Researcher: The target is a phosphoserine phosphatase from Actinomycetota, and the site is a mostly helical surface with adjoining loops.

Target sequence: MPRLLVVLDVDSTLIGEEVVDLLADAAGVGDEVASITAAAMRGELDFAGSLTRRVALLEGLPEQVLDEVRGRITVTDGVPELVAAVHAGGGAIGAVSGGFRQVLDPLAAELGLDRRHANDLEVVDGRLTGRVLGRIVDAEVKRERLLAWAAELGATRTVAVGDGANDLLMMSAAGLSVGFDAKPAVRAVADVCLPGRSLRPLLRLL

Starting 68-residue minibinder: MSNEEEIEEQIEEDAKDPEYRKEVEEMMESGELEGYFKEYGEKIGRLVEAYYKKAYNYVKRLREREGR

Predicted structure:
């Protein structure tokens, strides 16, 4: 059997929430985040610029806020079944995110994911600095991760699942691309879009 | 194959939502499609452009029927 690799986007795909929005709510800066989101929608900021500005608003928050955010995360219906089905077939499953490893890493361990990659929030002396460490996870990074994981695992079948524009390059590189609660740009590119907000239908495509 | 027919059906269902119609109009009227070509390349840009052209034509027909 060819080895399968399934790669999921995280925010609004693996989980029901947008992590940066939960952090902004905890920080009391929702209005400022909404303003940045609006500027990005008008084309005044690219994705990386938007993320950088939103994270800057989190400067000074105690790192314990990440525990609160993790407690508010809901796992998308069908994820445990998907992980089990992929593993039962000898495959691997990973998650790649424009969100943050501080939220993703514990979740990935709990769910039994084989690979994970996300942005790294800088923490110094127990507080968020308002910075992201290293290269921002954009569409190119997501594509690079899918391809690198496929090579590392010897995967000959790749499936990419996502909802937004920053998943487009990863989807184009995968053998099968799946839109989940997908934005219009993803609908235009994906091989198939799942109905509703459950990942259970994906099991039939594996 | 079935993607074109499925896309048209999805557009019709999605266009029931006023926010979707607003997004489609803004994408086509503002020139934001150029960003997809620039950021994601010609192949993806053309696919996204084709989608929004179909969606825009449908939304315009709805607006004309509704007197908007």
């Amino acid at each position: 059997m060819p080895r399968l690799l399934v790669v999921l986007d995280v925010d609004s795909t693996l989980i029901g929430e947008e992590v940066v929005d939960l952090l902004a709510d905890a920080a009391g800066v929702g209005d400022e985040v909404a303003s940045i989101t609006a500027a990005a929608m008008r084309g005044e900021l690219d994705f990386a610029g938007s993320l950088t500005r939103r994270v800057a608003l989190l400067e000074g928050l105690p790192e314990q806020v990440l525990d609160e955010v993790r407690g508010r995360i809901t796992v998308t219906d069908g994820v445990p079944e998907l992980v089990a089905a992929v593993h039962a077939g000898g495959g691997a499953i990973g998650a790649v995110s424009g969100g943050f490893r501080q939220v993703l890493d514990p979740l990935a361990a709990e769910l039994g994911l084989d690979r994970r990659h996300a942005n790294d929030l800088e923490v110094v002396d127990g507080r968020l600095t308002g910075r992201v460490l290293g290269r921002i996870v954009d569409a190119e990074v997501k594509r690079e991760r899918l391809l690198a994981w496929a090579a590392e695992l010897g995967a000959t079948r790749t499936v990419a699942v996502g909802d937004g524009a920053n998943d487009l390059l990863m989807m184009s590189a995968a053998g099968l691309s799946v839109g989940f609660d997908a934005k219009p740009a993803v609908r235009a590119v994906a091989d198939v879009c799942l109905p509703g907000r459950s990942l259970r239908p994906l099991l039939r495509l594996l | 194959m079935s993607n074109e027919e499925e896309i048209e059906e999805q557009i019709e269902e999605d266009a029931k939502d006023p926010e979707y119609r607003k997004e489609v109009e803004e994408m086509m009227e503002s020139g934001e499609l150029e960003g997809y070509f620039k950021e994601y390349g010609e192949k993806i840009g053309r696919l996204v452009e084709a989608y929004y052209k179909k969606a825009y034509n449908y939304v315009k027909r709805l607006r004309e029927r509704e007197g908007r």

How do they meet?

Modeller: All structures and outcomes here are computed predictions, not measurements. On binder helix 3, Y36 and Y40 cover a hydrophobic target patch around L168, with Y40 hydrogen-bonding to the backbone of target A165. On helix 4, I44 meets target L168 and L169, V48 meets target A185, and Y51 and Y52 join Y20 of helix 2 around target P184. On helix 1, D14 forms a salt bridge with target R187.

Researcher: With that as the parent sequence, what do Y40M, I44F and Y52F do?

Modeller: The design underperforms in silico. It has no reliable placement, so its contacts are unknown. Methionine lacks the hydroxyl that reaches target A165, and phenylalanine at 44 may crowd the target's leucines.

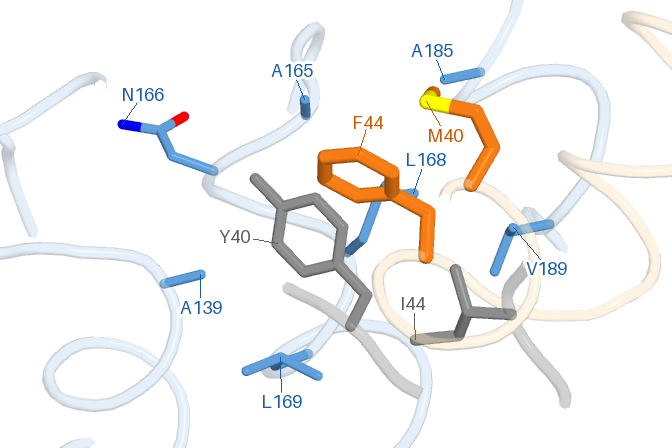
I44F and Y40M are overlaid on the parent pose, with old side chains gray, new ones orange and target residues, including A165, L168 and L169, blue. These views use one predicted model apiece and draw its polar contacts as dashes; the text counts only contacts that most of the models share.

Researcher: How about Y40V with V48M?

Modeller: They are predicted to impair binding, and the pose is uncertain. Valine probably cannot span the patch Y40 covers, while methionine may fit awkwardly against target A185.

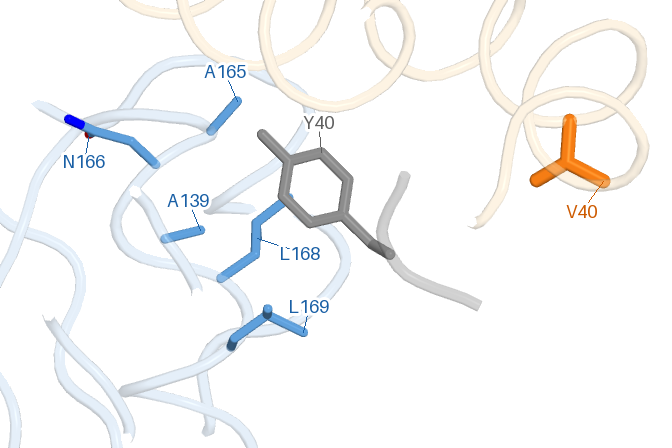
Y40V is overlaid on the parent pose near target A165, L168 and L169.

Researcher: And L47Y with V48R, on helix 4?

Modeller: This pair is predicted to be damaging, with no dependable pose. In the parent, L47 only grazes target A188 and V189, but V48 rests on target A185, where burying arginine's charge could be costly.

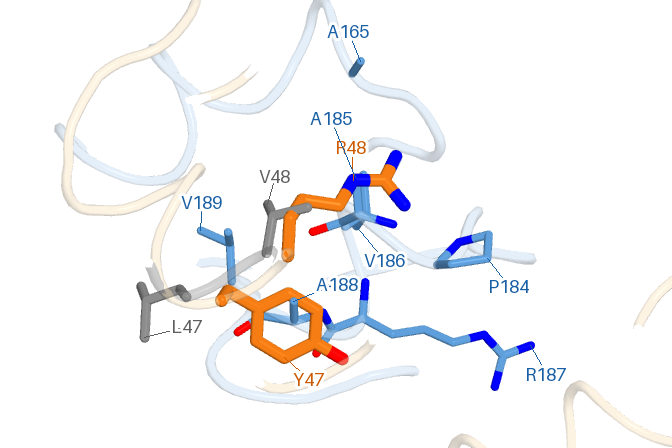
V48R and L47Y are overlaid on the parent pose near target A185, A188 and V189.

Researcher: What happens with E32I, Y40H and Y51H?

Modeller: The combination underperforms in silico and cannot be placed with confidence. The parent's E32 only brushes target M41, whereas both tyrosines cover nonpolar surface, which smaller, more polar histidines may cover poorly.

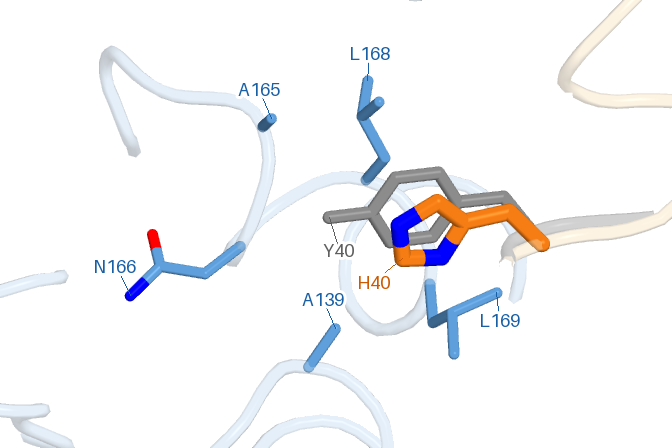
Y40H is overlaid on the parent pose beside target A165, L168 and L169.

Researcher: What about Y20I, E32D and I44A?

Modeller: These mutations are predicted to impair binding. No trustworthy pose emerges, but shrinking Y20 and I44 plausibly leaves gaps over target P184, L168 and L169.

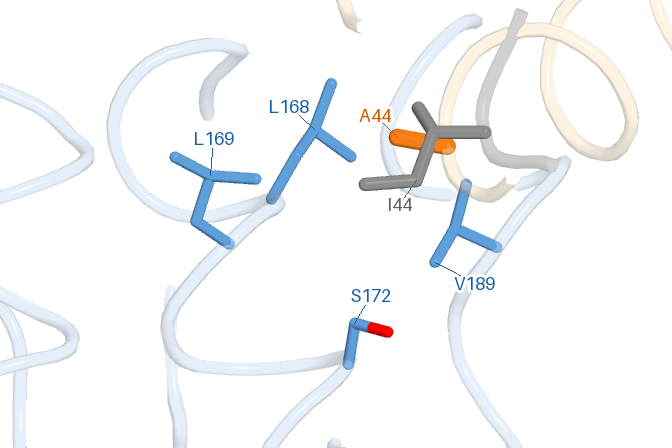
I44A is overlaid on the parent pose beside target L168 and L169.

Researcher: And D14H, E32K and Y51E?

Modeller: Together they are predicted to be damaging, so the starting design remains the parent sequence. The placement is unresolved, though D14H removes the acid paired with target R187, and Y51E puts charge where a ring lies on target P184 and A188.

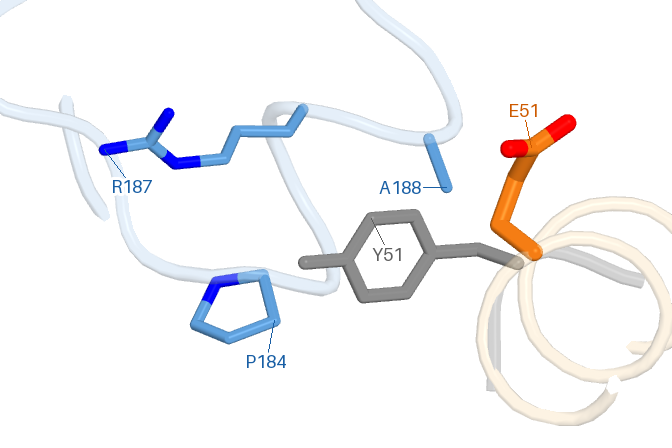
Y51E is overlaid on the parent pose near target P184, R187 and A188.

Researcher: What do M27E, on helix 2, and L47K do?

Modeller: This design outperforms the parent sequence in silico and replaces it. Position 27 has no stable target contact before or after, and K47 skims target A188 and V189 as leucine does. Binder D14 and Y51 gain packing against target R187, but the mutated residues' own contacts do not explain the result.

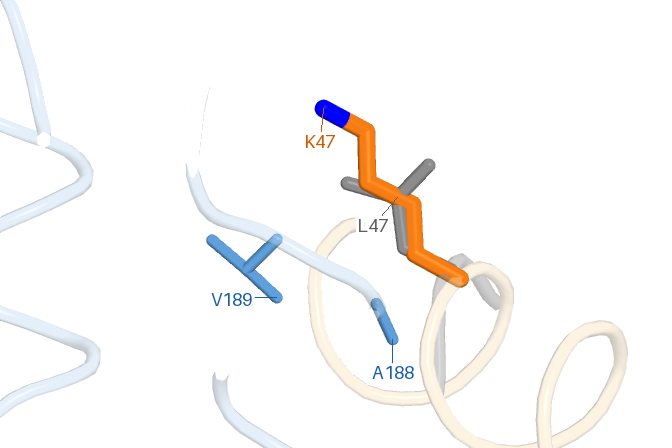
L47K is shown beside target A188 and V189.

Researcher: How do Y20E and Y52L fare?

Modeller: They underperform in silico. Both rings leave target P184, which L52 hardly reaches. E20 pairs with target R187 but approaches the like-charged target D181. Binder E23 gains a salt bridge to target K183 and binder E27 meets the proline, apparently without compensating.

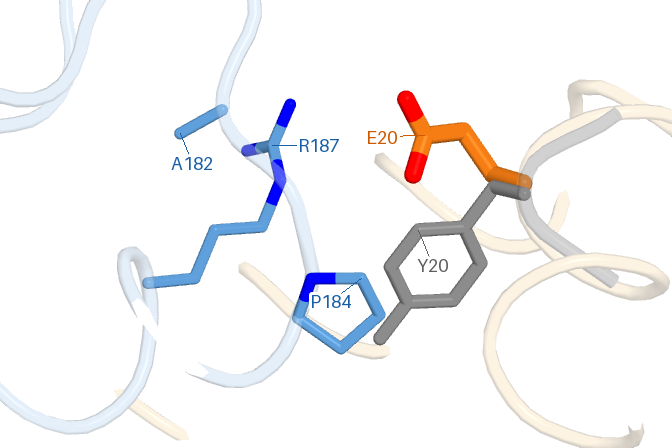
Y20E is shown with target A182, P184 and R187.

Researcher: And E23L, E32I and Y51F?

Modeller: The set is predicted to impair binding. L23 adds target K183 to its contact with P184, I32 settles on target M41, and F51 keeps the tyrosine's partners. Packing grows, so the contacts offer no clear explanation.

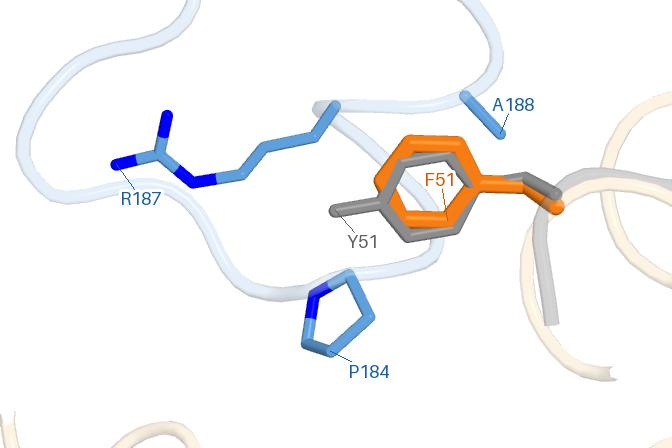
Y51F is shown against target P184, R187 and A188.

Researcher: What about Q10N, D14A and E32M?

Modeller: They are predicted to be advantageous and are carried forward. Where Q10 only grazes target R187, N10 hydrogen-bonds to it, and A14 keeps packing there despite losing the salt bridge. M32 lies against target M41 and R42, where a flexible nonpolar chain may suit better than glutamate. No single mutation can take the credit.

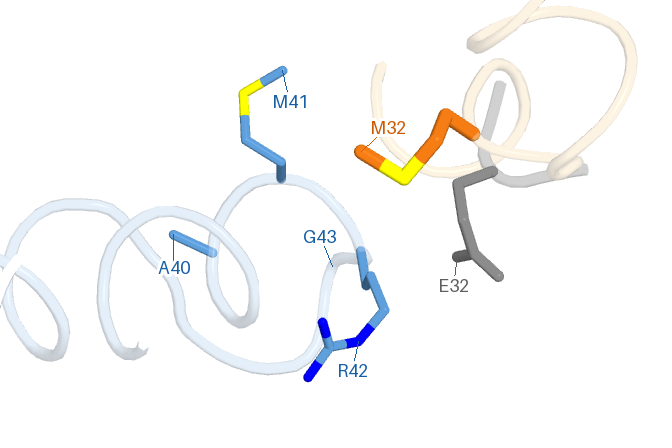
E32M is shown near target M41, R42 and G43.

Researcher: What follows from N10D with G35H?

Modeller: The pair is predicted to improve binding and joins the parent sequence. D10 turns the hydrogen bond with target R187 into a salt bridge, while H35, on helix 3, adds a faint touch on target G43. Charge pairing seems the likelier cause, though it is not isolated.

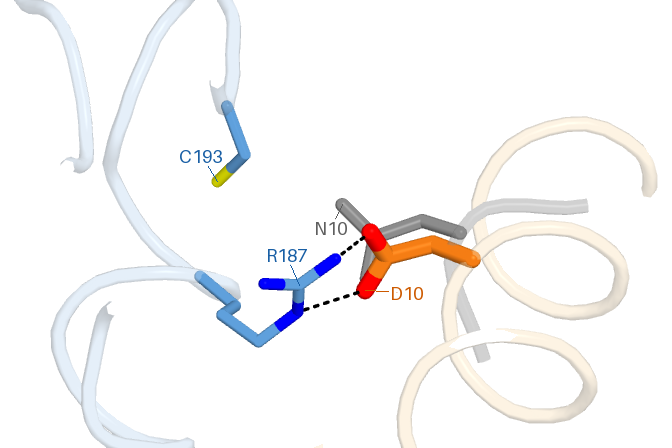
N10D is shown with target R187 and C193.

Researcher: And K47W with V48Y?

Modeller: This design underperforms by a wide margin in silico, with no credible pose. Bulky rings may keep helix 4 from seating against target A185, A188 and V189.

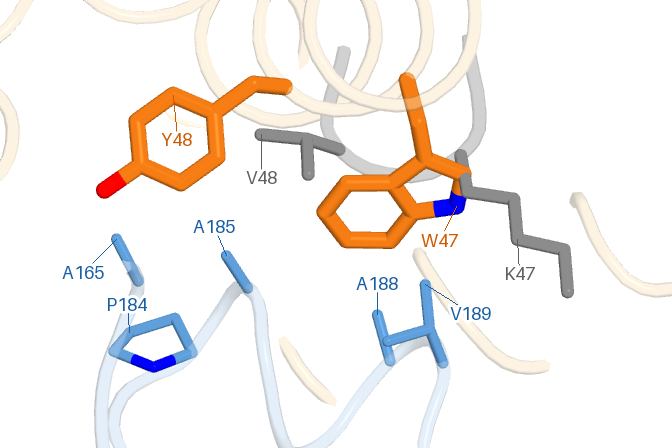
K47W and V48Y are overlaid on the parent pose near target A185, A188 and V189.

Researcher: How about E19K, K38R and V48I?

Modeller: These are predicted to be advantageous, giving a new parent sequence. I48 keeps target A185 and reaches V189, perhaps filling spare room, while binder Y52 gains a hydrogen bond to the backbone of target A185. R38 brushes target G43. The gain comes despite K19 nearing the like-charged target K183 and binder Y36 leaving target L168.

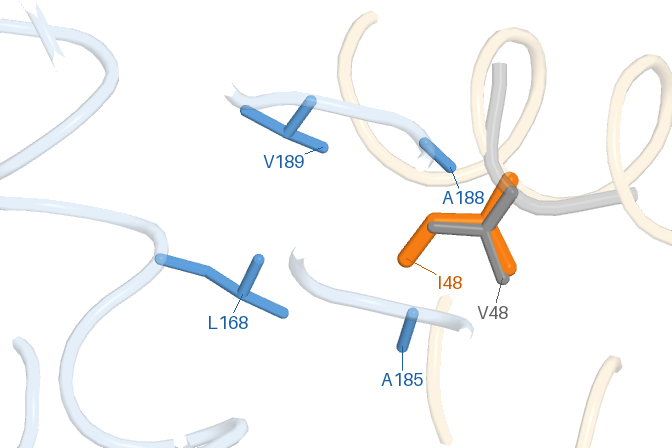
V48I is shown among target L168, A185 and V189.

Researcher: What do I48M and Y52F do?

Modeller: They are predicted to be severely damaging. F52 still lies on target P184 and A185 but has no hydroxyl for the backbone hydrogen bond. M48 trades target V189 for L168, which binder I44 no longer contacts. Either mutation, or both, could be responsible.

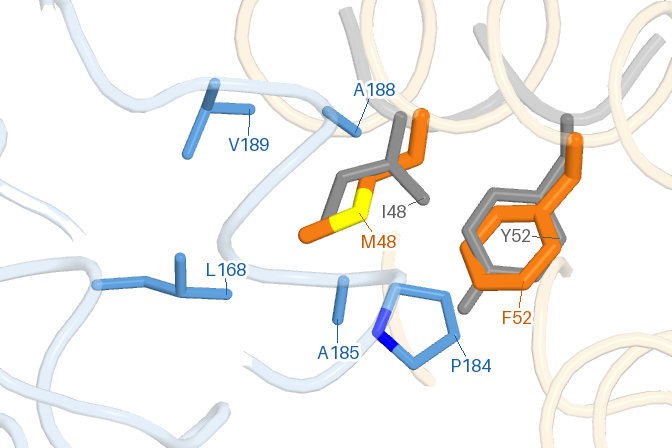
I48M and Y52F are shown with target L168, P184, A185 and V189.

Researcher: And K43E with I48V?

Modeller: The pair is predicted to be tolerated, with essentially no change, and the parent sequence stays. Neither residue at 43 engages the target steadily. V48 gives up target V189, binder Y52 loses its hydrogen bond and binder H35 its packing. In possible compensation, binder Y36 regains target L168 and binder K19 moves away from target K183.

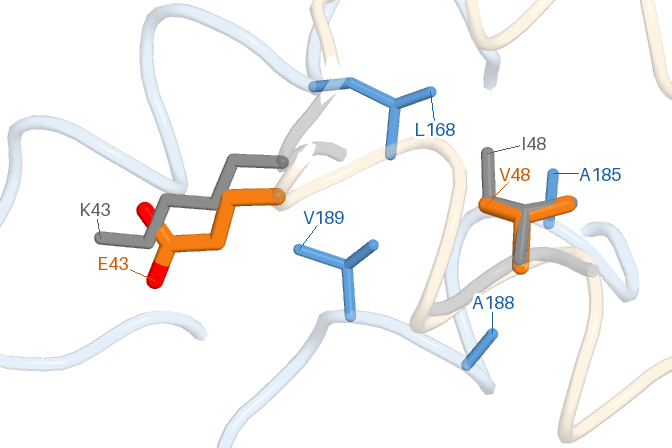
I48V and K43E are shown with target L168, A185 and V189.

Researcher: What about D10Q with I48V?

Modeller: This design underperforms in silico. Neutral Q10 loses the salt bridge to target R187, and V48 again gives up target V189. Since I48V is tolerated alongside K43E, the missing charge pair is the more probable cause.

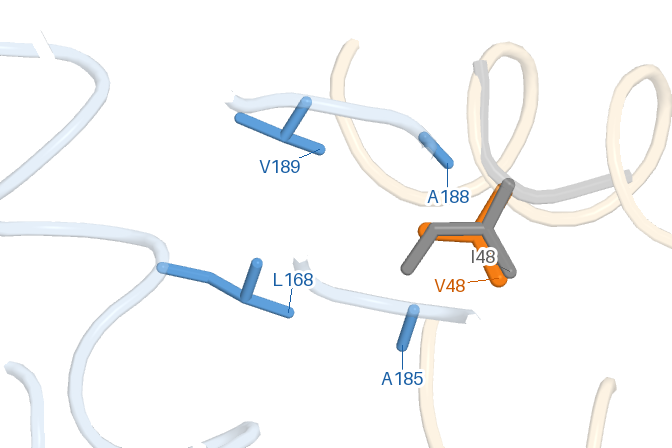
I48V is shown beside target A185, A188 and V189.

Researcher: Which design is best overall?

Modeller: The one carrying Q10D, D14A, E19K, M27E, E32M, G35H, K38R, L47K and V48I. It far outperforms the start in silico, and its predicted interface is confident.

Final sequence: MSNEEEIEEDIEEAAKDPKYRKEVEEEMESGMLEHYFREYGEKIGRKIEAYYKKAYNYVKRLREREGR

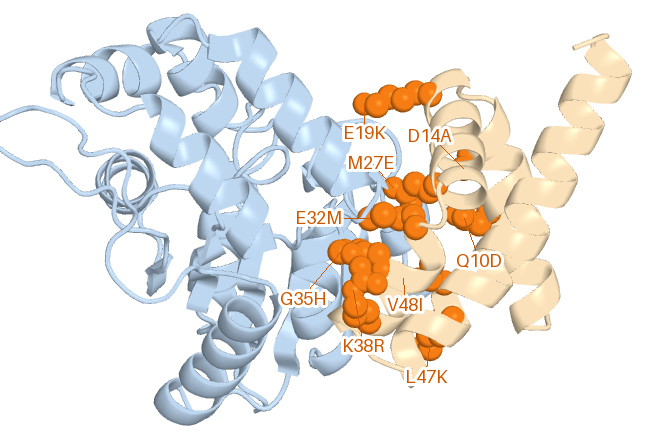
The final complex shows the target in pale blue and the binder in pale orange, with side chains that differ from the start as orange spheres.

Researcher: What does this target want from a binder?

Modeller: The predictions favor a tyrosine-rich hydrophobic face, though every mutation comes in a group, so individual roles are inferred. Binder Y40 covers target A165, L168 and L169, supported by binder I44, while binder Y20, Y51 and Y52 surround target P184. The hydroxyls of Y40 and Y52 also reach the target backbone. Against target A185, binder position 48 suits a compact branched residue, isoleucine or valine.

At the edges, the favored designs place aspartate at binder position 10 against target R187, with alanine sufficient at 14, and methionine at 32 against target M41. The predictions argue against replacing those tyrosines, changing the size of I44, or putting methionine, arginine or tyrosine at 48.